Designing a minibinder against a bacterial nucleoside triphosphate pyrophosphatase

The surface this binder covers on its target, a bacterial nucleoside triphosphate pyrophosphatase, consists mainly of an exposed strand and a neighbouring helix rich in leucine and lysine. The 66-residue binder pairs its third strand with that strand and rests its first helix against that helix.

Target sequence: MELILGSQSSTRANLLKEHGIKFEQKALYFDEESLKTTDPREFVYLACKGKLEKAKELLANNCAIVVADSVVSVGNRMQRKAKNKQEALEFLKRQNGHEIEVLTCSALISPVLEWLDLSVFRARLKAFDPSEIEKYLESGLWQESAGCVRLEDFHKPYIKSSSENLSVGLGLNVEGLLGALKLGAKLSSL

Starting binder: MEEEIKAEIVSLLKGLDIKRVYVEDGEVVVIASDKSEDGYRIHELKFKVNPELMRKIFNEALEELK

Every structure and binding effect here is computed, not measured. Each round mutates the baseline, meaning the best design so far.

1. Relative to the baseline, is K48→M + M54→R a tighter or a looser binder? Much looser, by prediction. Methionine 48 keeps the backbone hydrogen bond to target V112 but loses lysine's loop packing, hydrogen bond to target S110 and salt bridge to target E114. Position 54 shifts from target L187 to L190, so either mutation could be responsible.

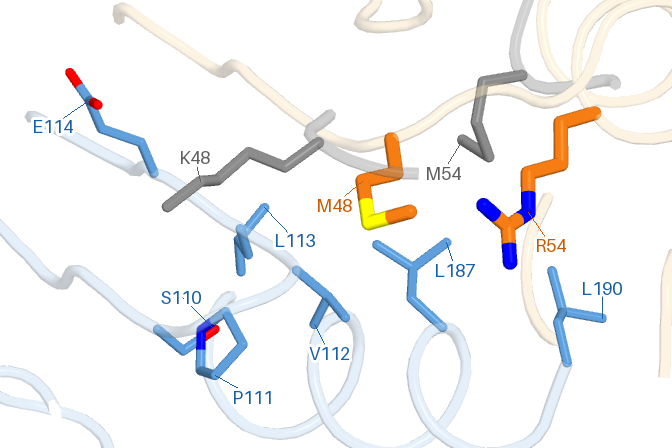
K48→M + M54→R near target S110 to E114, L187 and L190, with old side chains gray, new ones orange and target residues blue. Only one of the repeated predictions is pictured each time, with dashes for its possible hydrogen bonds; some don't hold up in repeat predictions, and the text doesn't count them.

2. Would you expect E4→K + I9→A to help the binder engage? No, it should hinder engagement severely. In the first helix, alanine scarcely reaches target L183, where isoleucine packed, and position 4 now sets a positive charge against target K186. Both plausibly hurt.

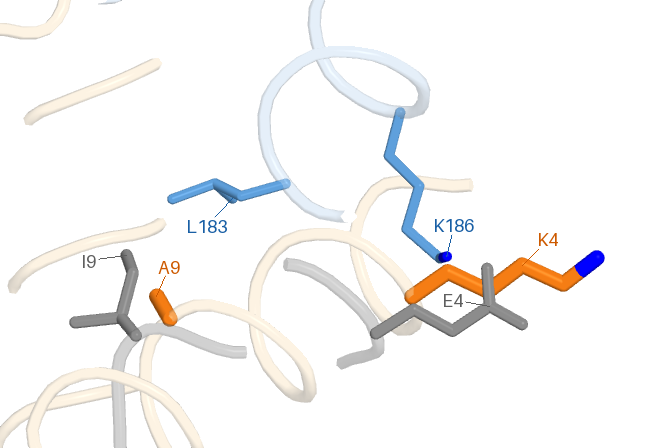
E4→K + I9→A beside target L183 and K186.

3. True or false: R41→S + K48→R would outperform the baseline? False, they are predicted roughly to tie, so the baseline stays. Salt bridges to target D117 and E114 disappear, but arginine 48 still lies along the target loop and bonds to its S110 backbone. That fit may matter more than the charge pairs.

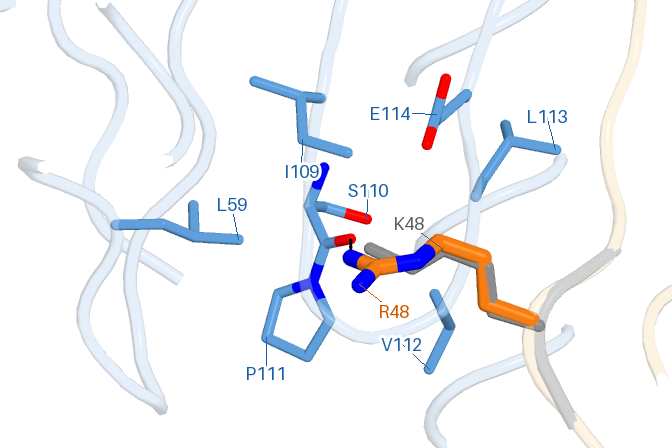
K48→R beside target I109 to E114.

4. What is the expected outcome of E4→H + K46→N? Probably much weaker binding. Histidine still touches target K186. On the third strand, asparagine keeps the backbone bond to target E114 but cannot form lysine's salt bridge with it, a possible cause of the decline.

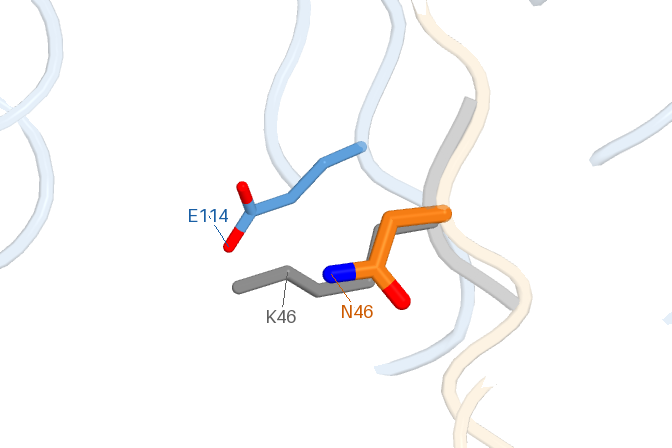
K46→N beside target E114.

5. Can anyone say whether E8→L + N50→K should keep, gain or lose binding? It is predicted to lose binding. Leucine touches target K182, L183 and K186 as glutamate did, while loop position 50 gives up a glancing contact with target L190. The cost may be indirect, since binder K48 loses its bonds to target S110 and E114.

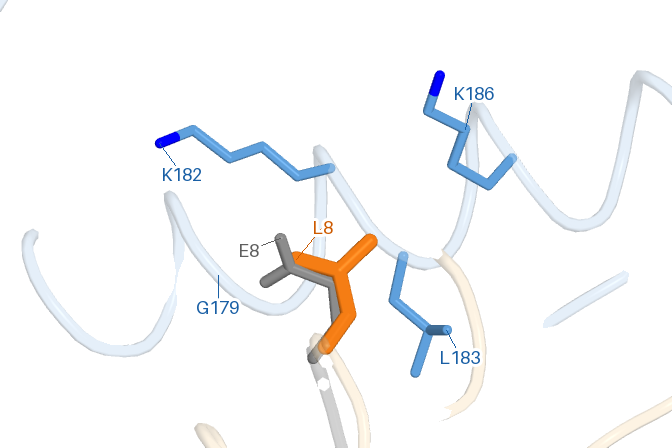
E8→L among target G179, K182, L183 and K186.

6. In the model, does E44→D + L53→Y tighten or loosen the complex? It loosens it greatly. The shorter aspartate preserves strand pairing but loses glutamate's hydrogen bond to target Y45, salt bridge to target K49 and side-chain packing. Tyrosine 53 still meets target L190, though its bulk could also contribute.

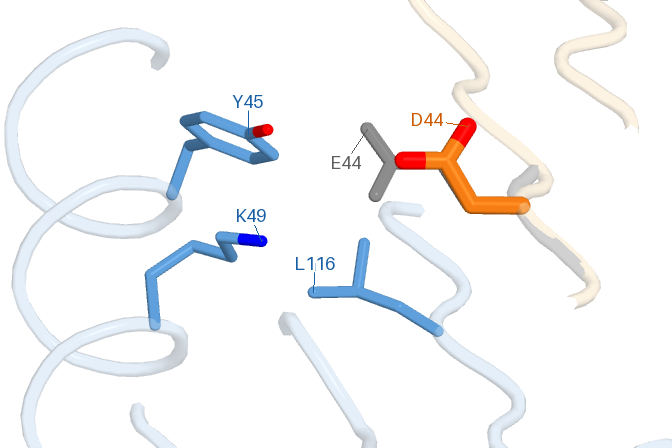
E44→D with target Y45, K49 and L116.

7. Is K46→E + L53→M a tighter or a looser binder than the baseline? Far looser, the model says. Methionine retains the contact with target L190, but position 46 now faces target E114 with a like charge. Repulsion in place of a salt bridge is the likeliest explanation.

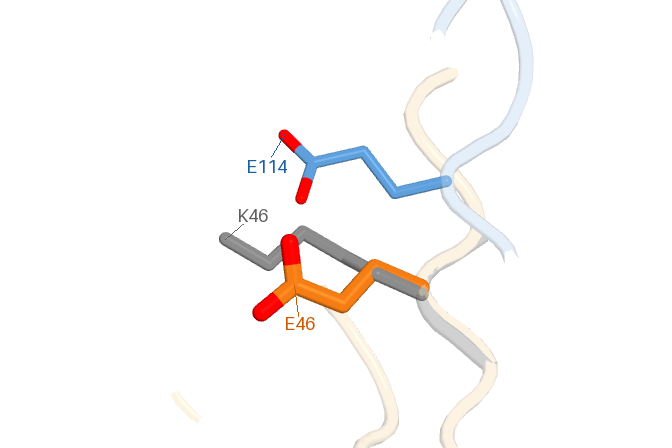
K46→E next to target E114.

8. Would you expect E4→Y + K46→N to help? No, it should hinder binding badly. Tyrosine stays against target K186, and asparagine again forfeits the salt bridge to target E114. As in round 4, binder E4 is replaced too, so the two effects cannot be separated.

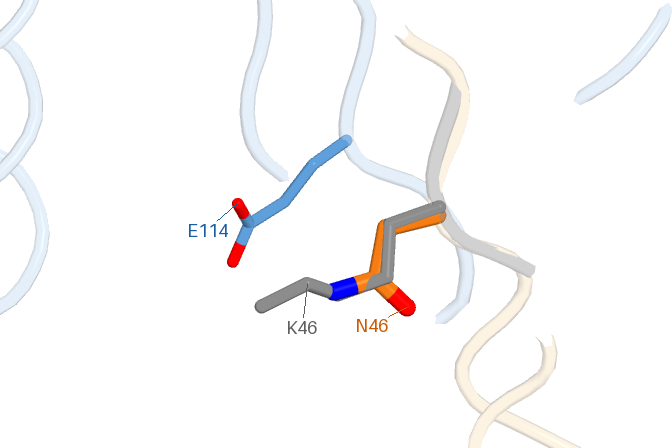
K46→N with target E114.

9. True or false: H43→L + N59→D would beat the baseline? True, it is predicted to bind better, and it becomes the baseline. On the third strand, leucine drops histidine's hydrogen bond to target W115 but still lies against the ring, which may prefer a nonpolar neighbour. Position 59 has no lasting target contact before or after.

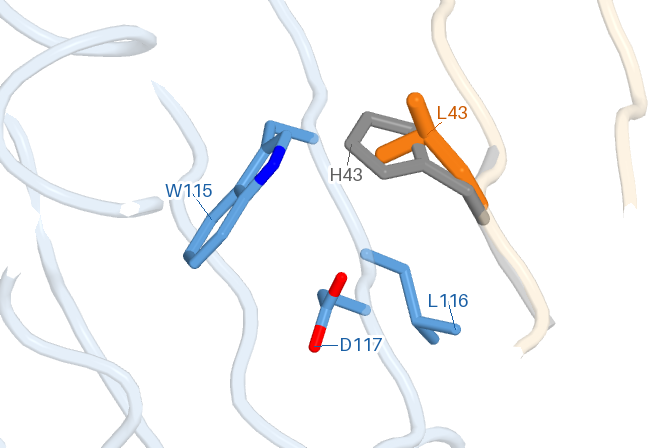
H43→L beside target W115, L116 and D117.

10. What should we expect from L43→F + L45→V? Probably diminished binding. Phenylalanine still meets target W115, whereas the shorter valine leaves that ring for target L113. Reduced cover of the tryptophan, or an awkward fit for phenylalanine, could explain it.

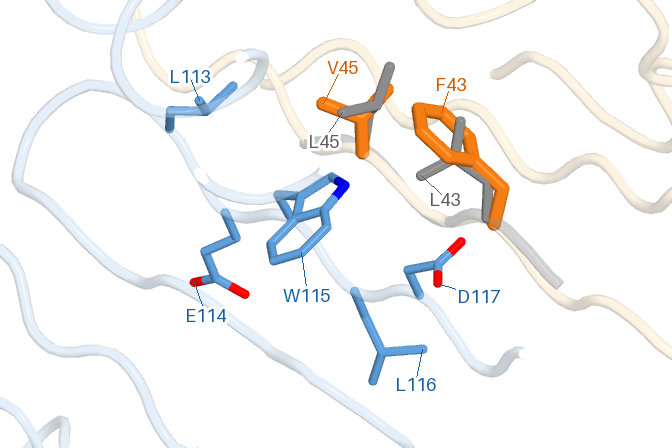
L43→F + L45→V along target L113 to D117.

11. Will V23→L + L43→H keep, gain or lose binding? A loss is expected. Neither residue at position 23 holds a target contact, and histidine recovers its hydrogen bond to target W115. With binder D59 still present, this supports leucine as the useful mutation in round 9, although V23→L might disturb the fold.

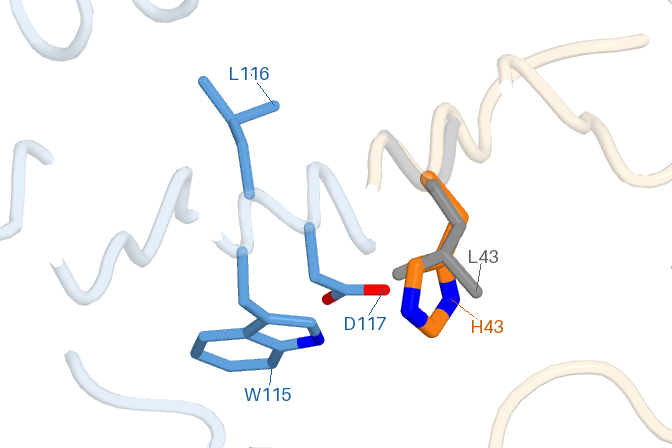
L43→H near target W115, L116 and D117.

12. Does I5→M + E44→L tighten or loosen the modelled complex? Neither appreciably, and the baseline stands. Leucine 44 loses the polar bonds to target Y45 and K49, while methionine in the first helix adds a contact with target L183. Either the effects offset, or those bonds are less important than round 6 suggests.

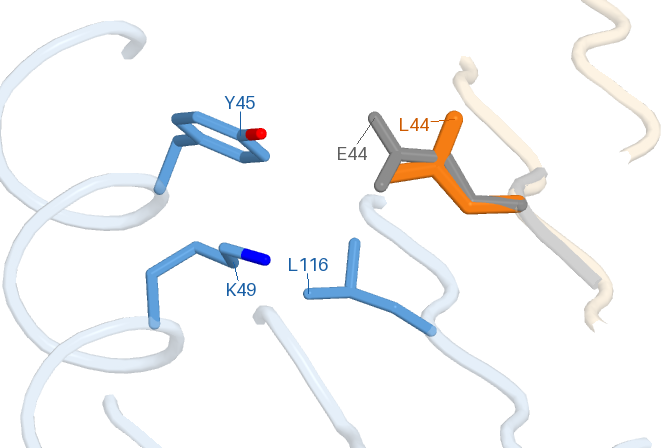
E44→L with target Y45, K49 and L116.

13. Against the baseline, is Y40→F + K48→P tighter or looser? Looser, by prediction. Phenylalanine stays on target R41 and V120, trading target R122 for L118. Proline lacks both an amide hydrogen and a long charged side chain, and the bonds to target V112, S110 and E114 vanish, which probably explains the loss.

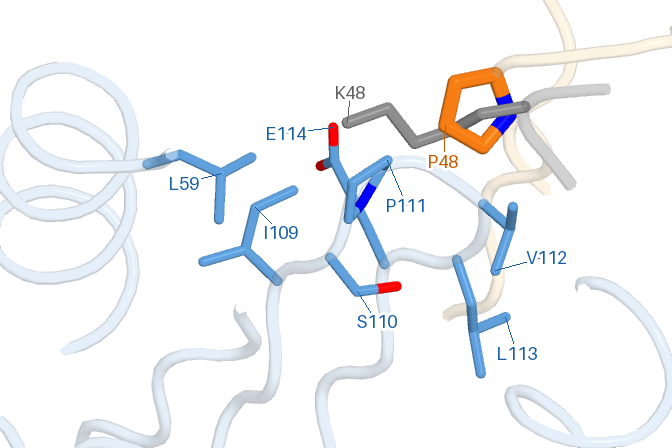
K48→P beside target I109 to E114.

14. Would you expect Y40→R + E44→H to aid engagement? No, predicted engagement is about the same, and neither mutation is kept. Arginine exchanges tyrosine's packing for a salt bridge to target E101, but approaches the positive target R122. Histidine touches target Y45 without glutamate's bridge to target K49. Gains and losses may cancel.

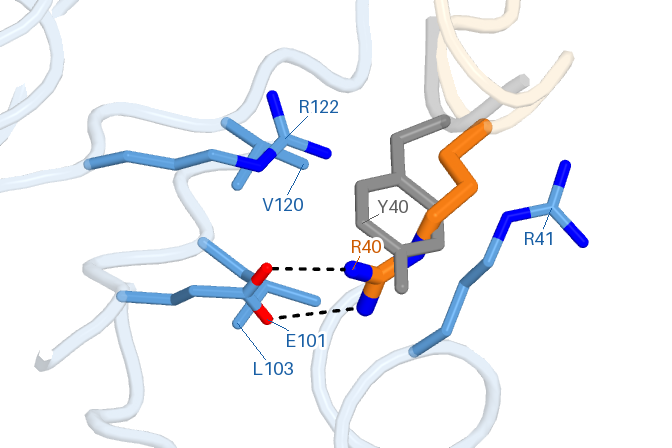
Y40→R among target R41, E101, V120 and R122.

15. True or false: S33→G + M54→I would outperform the baseline? True, computed binding improves, and both mutations carry forward. In the second helix, isoleucine meets target L187 as methionine did, perhaps fitting better with its stiffer, branched shape. Position 33 makes no steady target contact, though glycine could act through the fold.

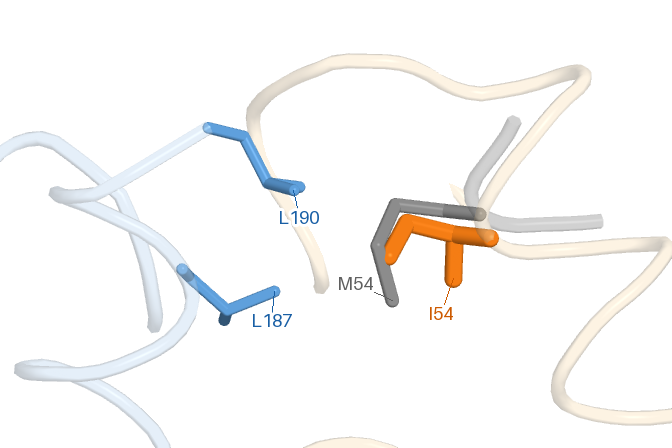
M54→I beside target L187 and L190.

16. What is the expected outcome of I9→P + L45→I? Probably a steep drop in binding. Proline still touches target L183 but may distort the first helix, where binder M1 and E4 lose their target contacts. Isoleucine 45 only grazes target W115, on which leucine rested.

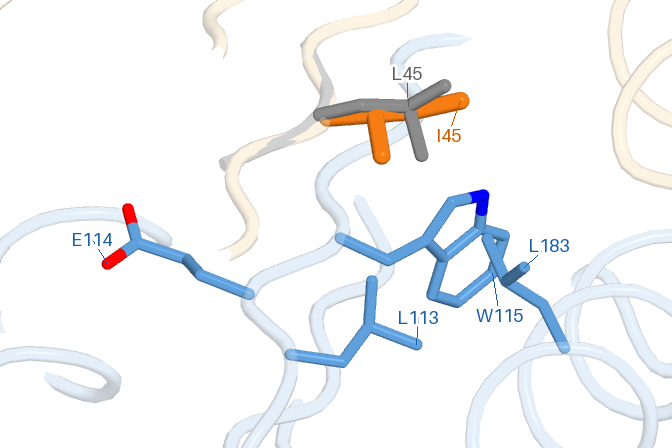
L45→I near target L113, E114, W115 and L183.

17. Can anyone tell me whether R41→Q + F47→K keeps, gains or loses binding? It is predicted to lose a great deal. Glutamine abandons the salt bridge to target D117 for target W115, lysine loses phenylalanine's packing against target L113, L183 and L187, and the binder shifts position. Since round 3 tolerates replacing binder R41, suspicion falls on placing a charge at this leucine patch.

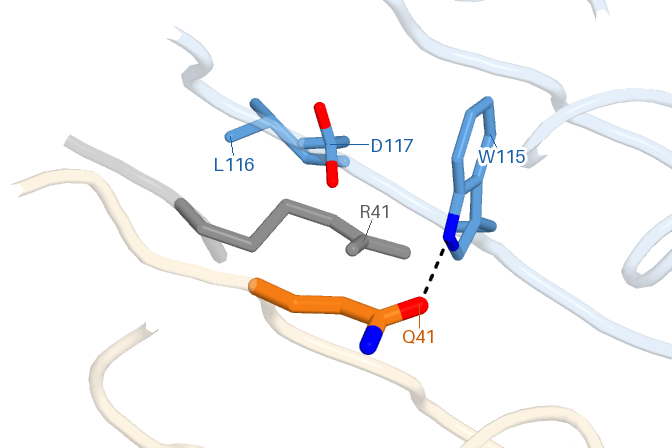
R41→Q near target W115, L116 and D117, with the old binder laid onto the new pose.

18. In the model, does K19→E + F58→V tighten or loosen the complex? It tightens it, giving a new baseline. Neither position, in the first strand and second helix respectively, steadily touches the target before or after, so direct contacts do not explain the gain. Binder E37 and D38 acquire backbone hydrogen bonds to target R122, possibly an indirect benefit.

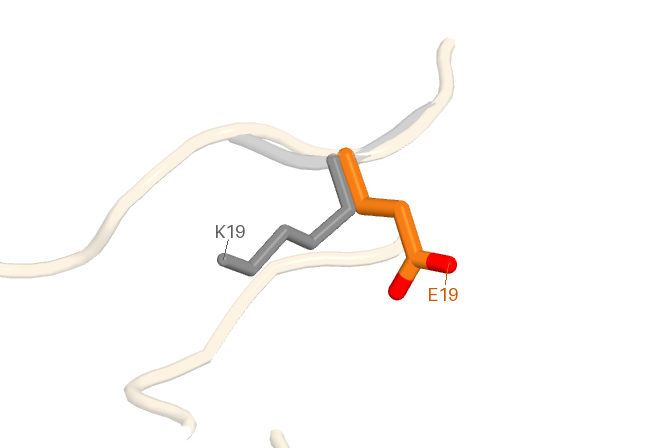
K19→E, with no target residue close enough to be drawn.

The best design carries K19→E + S33→G + H43→L + M54→I + F58→V + N59→D and is predicted to bind far better than the start.

Final binder: MEEEIKAEIVSLLKGLDIERVYVEDGEVVVIAGDKSEDGYRILELKFKVNPELIRKIVDEALEELK

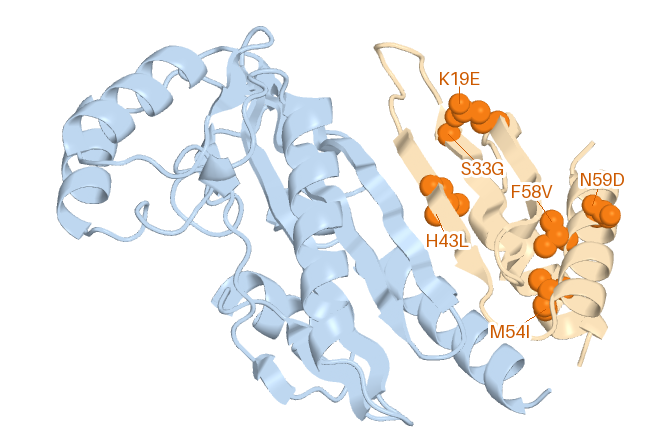
The final complex, with the target pale blue, the binder pale orange and side chains that differ from the start as orange spheres.

What, then, does this target want? Because mutations come in pairs, each preference is an inference. The predictions favor backbone pairing from binder positions 42, 44, 46 and 48 to target L118, L116, E114 and V112. They favor lysine at 46 near target E114, and lysine or arginine at 48 along the target loop. Leucine appears best at binder 43 and 45, near target W115, though only 45 keeps a steady contact in the final model.

On the target's leucine-rich patch, the predictions favor substantial hydrophobic side chains: binder I5, I9, F47, L53 and I54, with binder E4 beside target K186. Binder positions 40, 41 and 44 tolerate some substitutions, although aspartate at 44 is suspect. The predictions argue against giving the binder a charge at 47 or 54, an acid at 46, alanine at 9, a beta-branched residue at 45, or proline at 9 or 48.